Interviewer: The target is an alanyl-tRNA editing protein from a Nitrososphaeria archaeon: MLRQGSTELLYLDDSYLTSFEANVVEVVENGVILDRTALHPKGGGLESDRGVIIHQGGQSVVKEAIMDEGGVIHVLEGALPKLGEHVQGKLDWDRRYRIMRLHTALHVLASIVINKTNSLVTGNNVAPEMARVDFSLATFDRKIFEECVNMANEEMRKGREVKITYMEREKVLSTPGLVKLAERMPPNIPILRIVEIVGLDIQADGGPHVRNTSEVGEIVLVKLENKGKSNKRAYITLK

The starting design is a 79-residue minibinder: MIEEFITEEDFVEKVFEILLELMKEFGVSDLDEDDEKNLKKSIRRLYKRLLRDGEPPTADALNDDKLYNFLYMYMMYKI

This is the structural model for those sequences.
């Protein structure tokens, strides 16, 4: 089971877990580190979860979750629970589920754009209301992006499974077609979390996803921006 | 007495600089302003944890595994 510092990352194995119990292992200036969490911290372009921590001093709002060397910091409004205290956490599911839907949608769309244009993803952001993805494209054609969005929606309507597997680094390096996934990781990482959208995409990925693309809904292209001679940006949302 | 204990600020600057170089090596080229701020705060908390645990905040505390674990925090979401 994957950890960051003292924090077990429950969302990695069950992105649908919305409530959990934990112990406070560290108190910091405006928050706490817990020994386990279902809340996804900010990272990889994804905005963090929000939620609440219920403790002896009442209910405190989690404004943000942040990766830290010692674990996941839950930034709180309200009273801070005490070191060693047992607490209950609950996340904002509507926010989490929109992030999961957009995150999976972005992987599908990016896979299709890359395959059609031979570009690379150069940046991304996923918020609950909108996602953005940047591509290394010299030329810009709105019709091509619209085709890719249509193709992504068609593929997702087929109800493709999103599979999570843990694969040893050595096996990844010896498997044709997967070698790049291990080469992108620091050499001391012994096991990769592999997320496959069956038939479309396979990545080493640490973020939450839906279990099936039928849950995503429909991608809507909101805006295209020309960010430079070799950088084009697409903004998407979900219907 | 060993001259390896450095100030909190020197520790943060040195570790941050090393991590930025490693990030470039692994293709993490652009941290946004919030990511940089959070990284520096995390390094500062590490300094305090080392002192709290009776470990000197020295180059030995920053061996390759610890540096790679920091790097992994920022890499596990790449598309």

Where does it sit?

Designer: Its second helix faces an acidic target patch of Glu26, Asp68 and Glu69. Its third helix meets the target's Met185 to Ile189 stretch, and its tail reaches Leu106 and His107. All structures and outcomes here are computed, not measured.

Interviewer: Binder Asp65 grazes target Asn188, Tyr68 lies against Pro186 to Asn188, Phe70 against Glu69, and Met76 against Gly206. If I introduce Asp65 to Glu, Tyr68 to Arg, Phe70 to Met and Met76 to Trp, does predicted binding go down?

Designer: Yes, it drops. The binder shifts, and although Trp76 finds target Pro187 and Ala204, Arg68 only brushes Asn188. Losing an aromatic ring against the prolines may contribute.

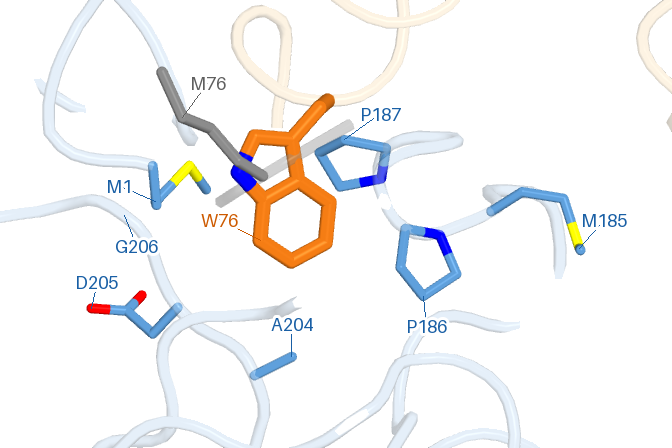
Met76 to Trp near target Pro187, Ala204 and Gly206, with the old side chain gray, the new orange and the target blue. Here and below, any dashes link polar atoms that lie close in one sampled model; some don't hold up in repeat predictions, and the text doesn't count them.

Interviewer: Binder Asn69 hydrogen-bonds to target Asn188, and Ile79 nestles among Leu106, His107, Val121 and Asn124. Describe the predicted effect of Tyr68 to Glu, Asn69 to Tyr, Phe70 to Ala and Ile79 to Phe.

Designer: Predicted affinity falls sharply. Glu68 bonds to target Asn188 but leaves the prolines, Ala70 loses Glu69, and Phe79 keeps only His107 and Val121. Poorer packing is a likely cause.

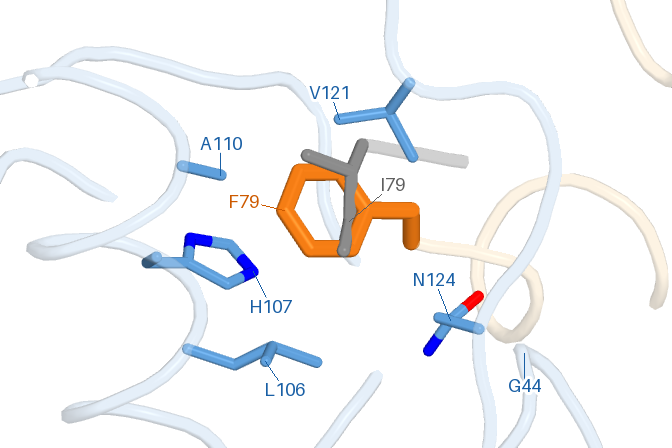
Ile79 to Phe beside target Leu106, His107 and Val121.

Interviewer: Binder Arg45 forms a salt bridge with target Asp68, Arg49 with the whole acidic patch, and Tyr77 hydrogen-bonds to Tyr11 and His40. Do Arg45 to Tyr, Arg49 to Lys, Asp65 to Glu and Tyr77 to Gln do anything at all?

Designer: Yes, they greatly weaken predicted binding. No reliable placement emerges, so I can only suspect the lost charge at 45 or ring at 77.

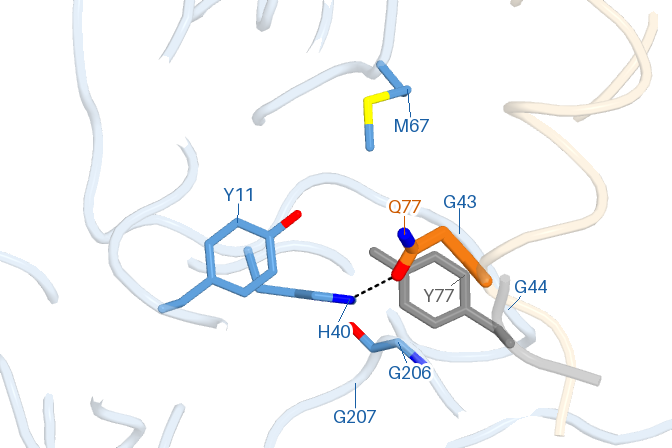
Tyr77 to Gln near target Tyr11, His40 and Gly206.

Interviewer: Binder Leu46 touches target Glu69, and Leu71 touches Pro186. With Leu46 to Ile, Asp65 to Ala and Leu71 to Glu, does predicted binding go down?

Designer: Yes, steeply. Ile46 keeps its contact, but Glu71 loses target Pro186 and the binder moves. A carboxylate probably suits that nonpolar ring poorly.

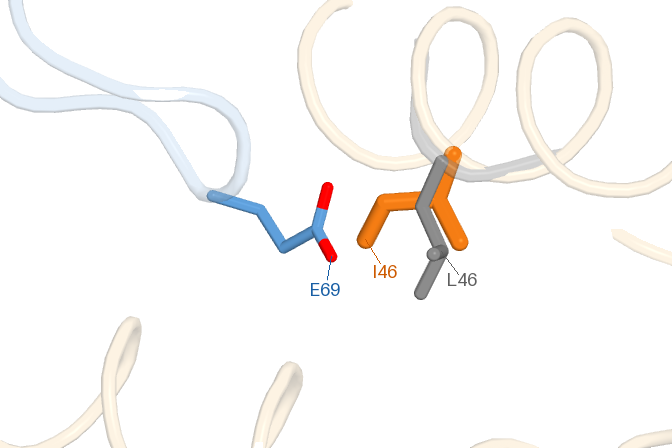
Leu46 to Ile beside target Glu69.

Interviewer: Binder Arg45 also leans on target Ile73. Describe the effect of Arg45 to Glu, with the tail swaps Tyr77 to His and Ile79 to Ala.

Designer: Predicted affinity plunges, and the docking becomes uncertain. Glu45 could repel target Asp68, while smaller tail residues offer less packing.

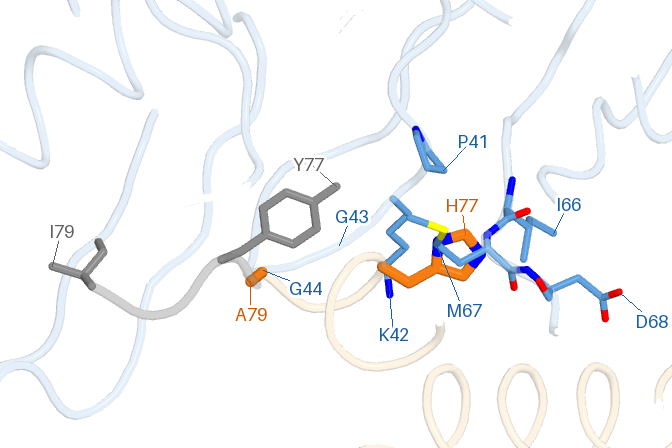
Tyr77 to His and Ile79 to Ala near target Gly43, Gly44 and Met67.

Interviewer: Binder Met73 rests on target Gln4, Met67 and Asp68. Do Leu46 to Arg, Arg49 to Asn, Met73 to Ser and Ile79 to Met do anything?

Designer: Not really, they're predicted to be neutral, so we keep the starting design. In a shifted pose, Asn49 loses the acidic patch, but Arg46 pairs with target Glu69 and Arg45 with Glu26, perhaps compensating. Met79 retains most of the tail's contacts.

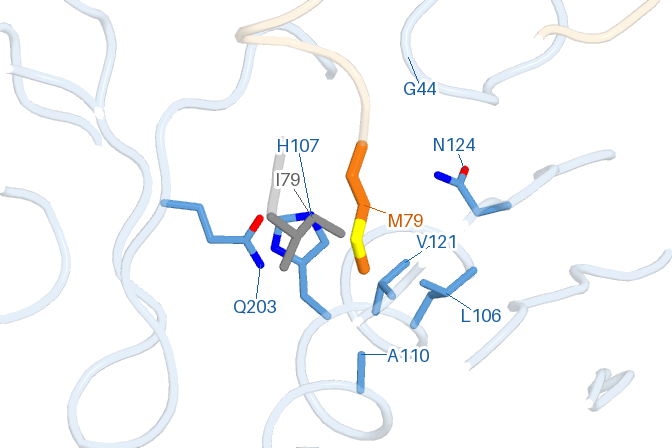
Ile79 to Met among target Leu106, His107 and Val121.

Interviewer: Back to the binder residues facing target Asp68, Asn188 and Glu69. With Arg45 to Ser, Asn69 to Arg and Phe70 to Trp, does predicted binding go down?

Designer: Yes, heavily, with no trustworthy pose. Serine cannot replace the salt bridge, though the two bulkier swaps may also matter.

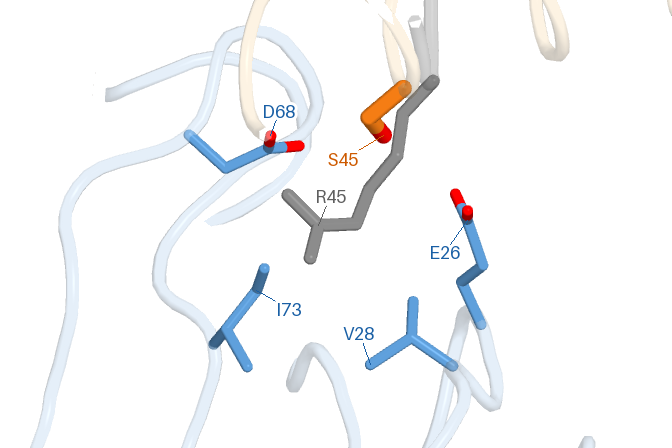
Arg45 to Ser near target Asp68 and Ile73.

Interviewer: Binder Phe26 and Tyr72 both contact target Met185 and Pro186, while Leu20 and Lys66 have no lasting contact. Describe the effect of Leu20 to Ile, Phe26 to Tyr, Lys66 to His and Tyr72 to Met.

Designer: Predicted affinity rises, making this the best design so far. The binder repositions: His66 hydrogen-bonds to target Glu69, Asn69 bonds to Gln4, and Tyr26 sits on the prolines. Met72 makes only light contact. The new bonds may help, but no swap is isolated.

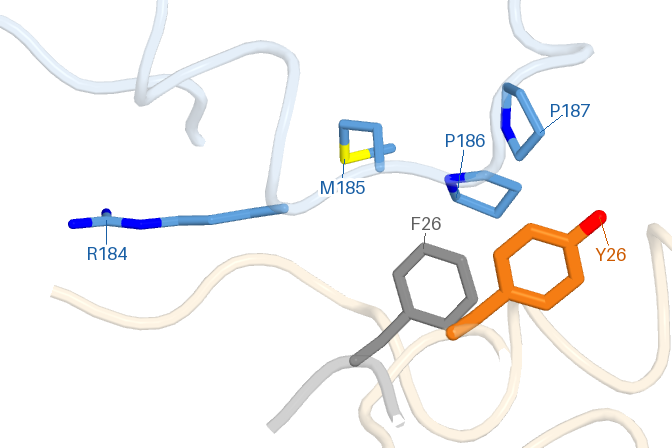
Phe26 to Tyr beside target Met185, Pro186 and Pro187.

Interviewer: On that design, binder Ser42 hydrogen-bonds to target Asp68 and Glu69's backbone, and Tyr77 now lies against Met185 and Ala204 to Gly206. Do Ser42 to Glu, Arg45 to Gln, Phe70 to Met and Tyr77 to Lys do anything?

Designer: Yes, they badly weaken predicted binding, leaving the placement unresolved. Adding an acid and removing a base plausibly clashes with the acidic patch.

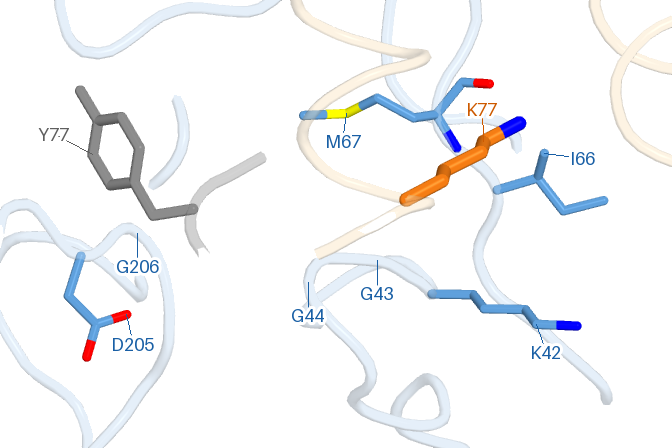
Tyr77 to Lys near target Met67, Asp205 and Gly206.

Interviewer: Binder Arg52 just grazes target Glu26. With Ser42 to Gln, Arg52 to Lys and Phe70 to His, does predicted binding go down?

Designer: Yes, a long way. The pose is uncertain even with Arg45 intact. Position 42 may need a small side chain, or 70 its phenyl ring.

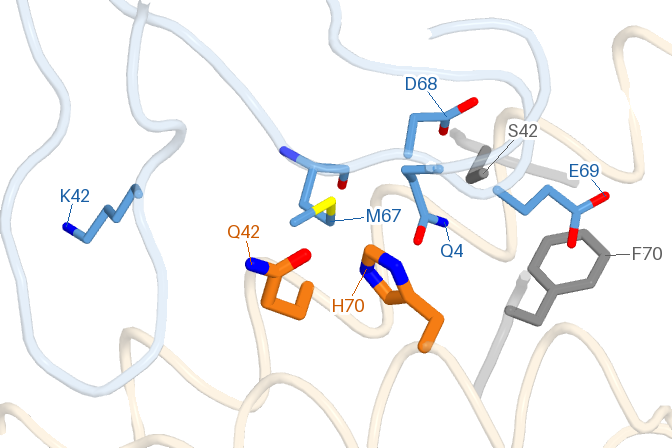
Phe70 to His and Ser42 to Gln near target Asp68 and Glu69.

Interviewer: Binder Met75 touches target Met185 and Pro186, Met76 touches Gly43, Gly44 and Met67, and Ala59 has no steady partner. Describe the effect of Ala59 to Leu, Met75 to Ile and Met76 to Asp.

Designer: Predicted affinity rises, and this becomes the best design so far. Ile75 settles against target Pro187 and Ile189, with Met72 and Tyr77 joining it there. Asp76 only skims Gly44, and Leu59 stays clear. Better nonpolar packing may explain the gain.

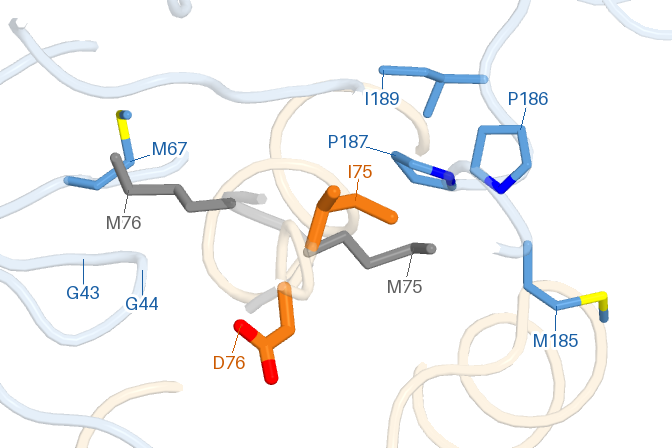
Met75 to Ile and Met76 to Asp near target Gly44, Pro187 and Ile189.

Interviewer: Binder Tyr26 now rests on target Asn188. From here, do Tyr26 to Thr, Phe70 to Asn, Asp76 to Thr and Ile79 to Tyr do anything?

Designer: Yes, they weaken predicted binding considerably. Thr26 leaves target Asn188, Tyr79 trades Leu106 and His107 for Ala110 and Ile114, and His66 loses its bond to Glu69. The altered fit probably spoils several contacts together.

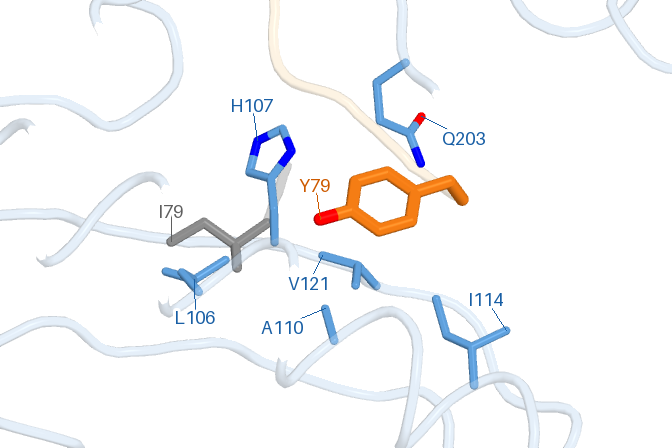
Ile79 to Tyr near target Ala110, Ile114 and Val121.

Interviewer: Binder Arg49 bridges target Glu26 and Glu69, and Met73 covers Met67 to Glu69. With Arg45 to Gln, Arg49 to Ile, Met73 to Tyr and Tyr77 to Phe, does predicted binding go down?

Designer: Yes, drastically, with no dependable pose. Removing both arginines presumably leaves the acidic patch without its partners.

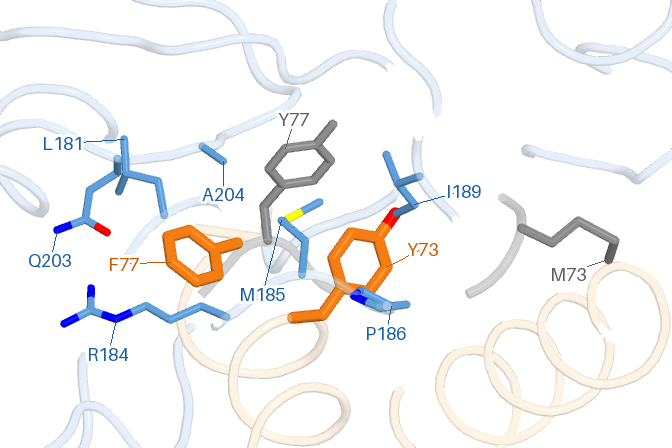
Tyr77 to Phe and Met73 to Tyr near target Met185, Pro186 and Ile189.

Interviewer: Binder Asn69 hydrogen-bonds to target Gln4 and Gly5. Describe the effect of Tyr26 to Thr, Asn69 to His and Met73 to Lys.

Designer: Predicted affinity falls a long way. His69 loses the bond to target Gly5, and Lys73 touches only Met67. The binder shifts, pulling Ile75 and Tyr77 off Pro187, which may be costly.

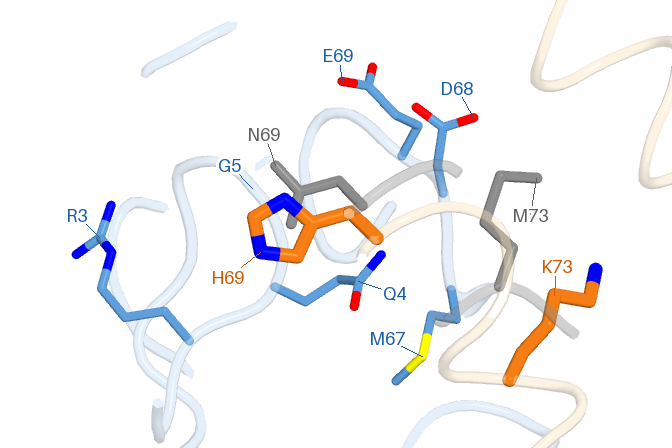
Asn69 to His and Met73 to Lys near target Gln4, Gly5 and Met67.

Interviewer: Binder Glu25 brushes target Asn188, and Leu46 now only brushes Glu69. Do Glu25 to Ile, Arg45 to Lys, Leu46 to Val and Arg49 to Ser do anything?

Designer: Yes, they severely weaken predicted binding, and no convincing pose remains. Lysine keeps the charge at 45, so arginine's shape may matter, or Arg49's loss may go uncompensated.

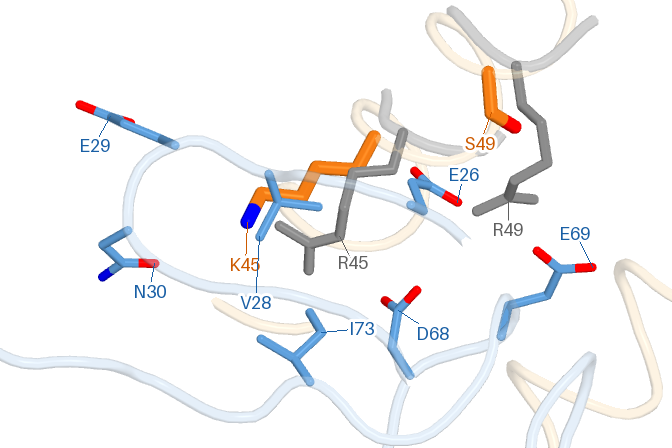
Arg45 to Lys and Arg49 to Ser near target Glu26, Asp68 and Glu69.

Interviewer: Binder Val28, Asp30 and Asp35 make no steady target contact. With Val28 to Ile, Asp30 to Asn, Asp35 to Glu and Leu46 to Phe, does predicted binding go down?

Designer: No, it holds steady, and the swaps aren't kept. Phe46 still only grazes target Glu69 and the others stay clear, which likely explains the indifference.

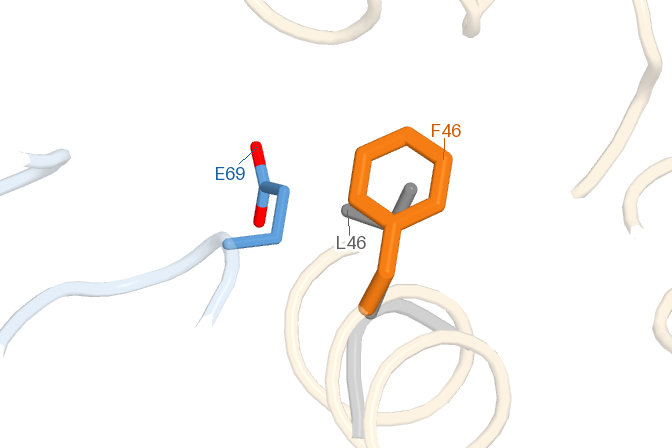
Leu46 to Phe beside target Glu69.

Interviewer: Binder Lys37, Lys41 and Leu67 also lack target partners. Describe the effect of Lys37 to Ala, Lys41 to Gly and Leu67 to Lys.

Designer: Predicted affinity holds steady, presumably because all three remain off the interface. The best design so far stands.

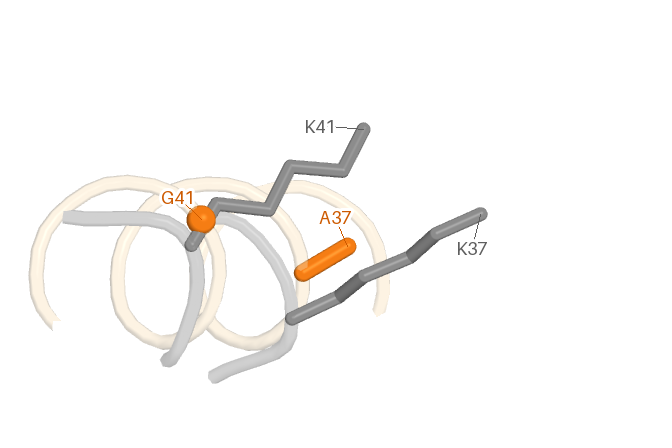
Lys37 to Ala and Lys41 to Gly, with no target residue close enough to draw.

Interviewer: Which design comes out best overall?

Designer: The one combining both favorable steps, with Ile20, Tyr26, Leu59, His66, Met72, Ile75 and Asp76: MIEEFITEEDFVEKVFEILIELMKEYGVSDLDEDDEKNLKKSIRRLYKRLLRDGEPPTLDALNDDHLYNFLMMYIDYKI

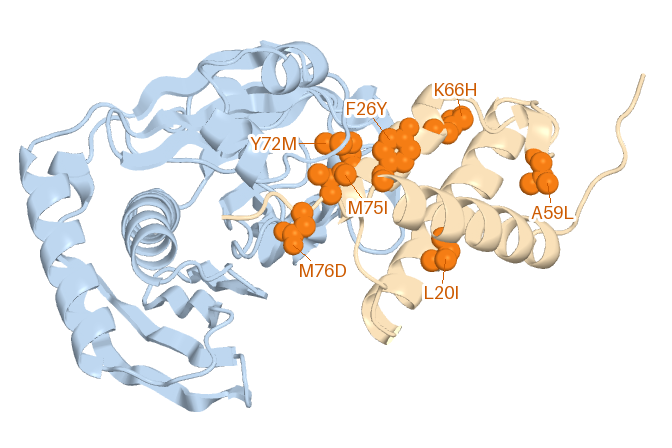
The final complex, target pale blue and binder pale orange, with changed side chains as orange spheres.

Interviewer: So what does this target want?

Designer: The predictions favor positive charge facing its acidic patch, especially binder Arg45, supported by Arg49. Every step replacing Arg45 loses a reliable pose, though it never changes alone. They also favor small, polar Ser42, hydrogen bonding from His66 and Asn69, and Phe70 and Met73 packed around target Glu69.

Elsewhere, they favor Tyr26 against target Asn188, Met72, Ile75 and Tyr77 around Pro187 and Ile189, and isoleucine or perhaps methionine at binder position 79, beside Leu106 and His107. They argue against acids at binder positions 42, 45 and 71, aromatics at 79, and giving up the rings at 26, 68 and 70. Since the swaps come in groups, each preference remains an inference.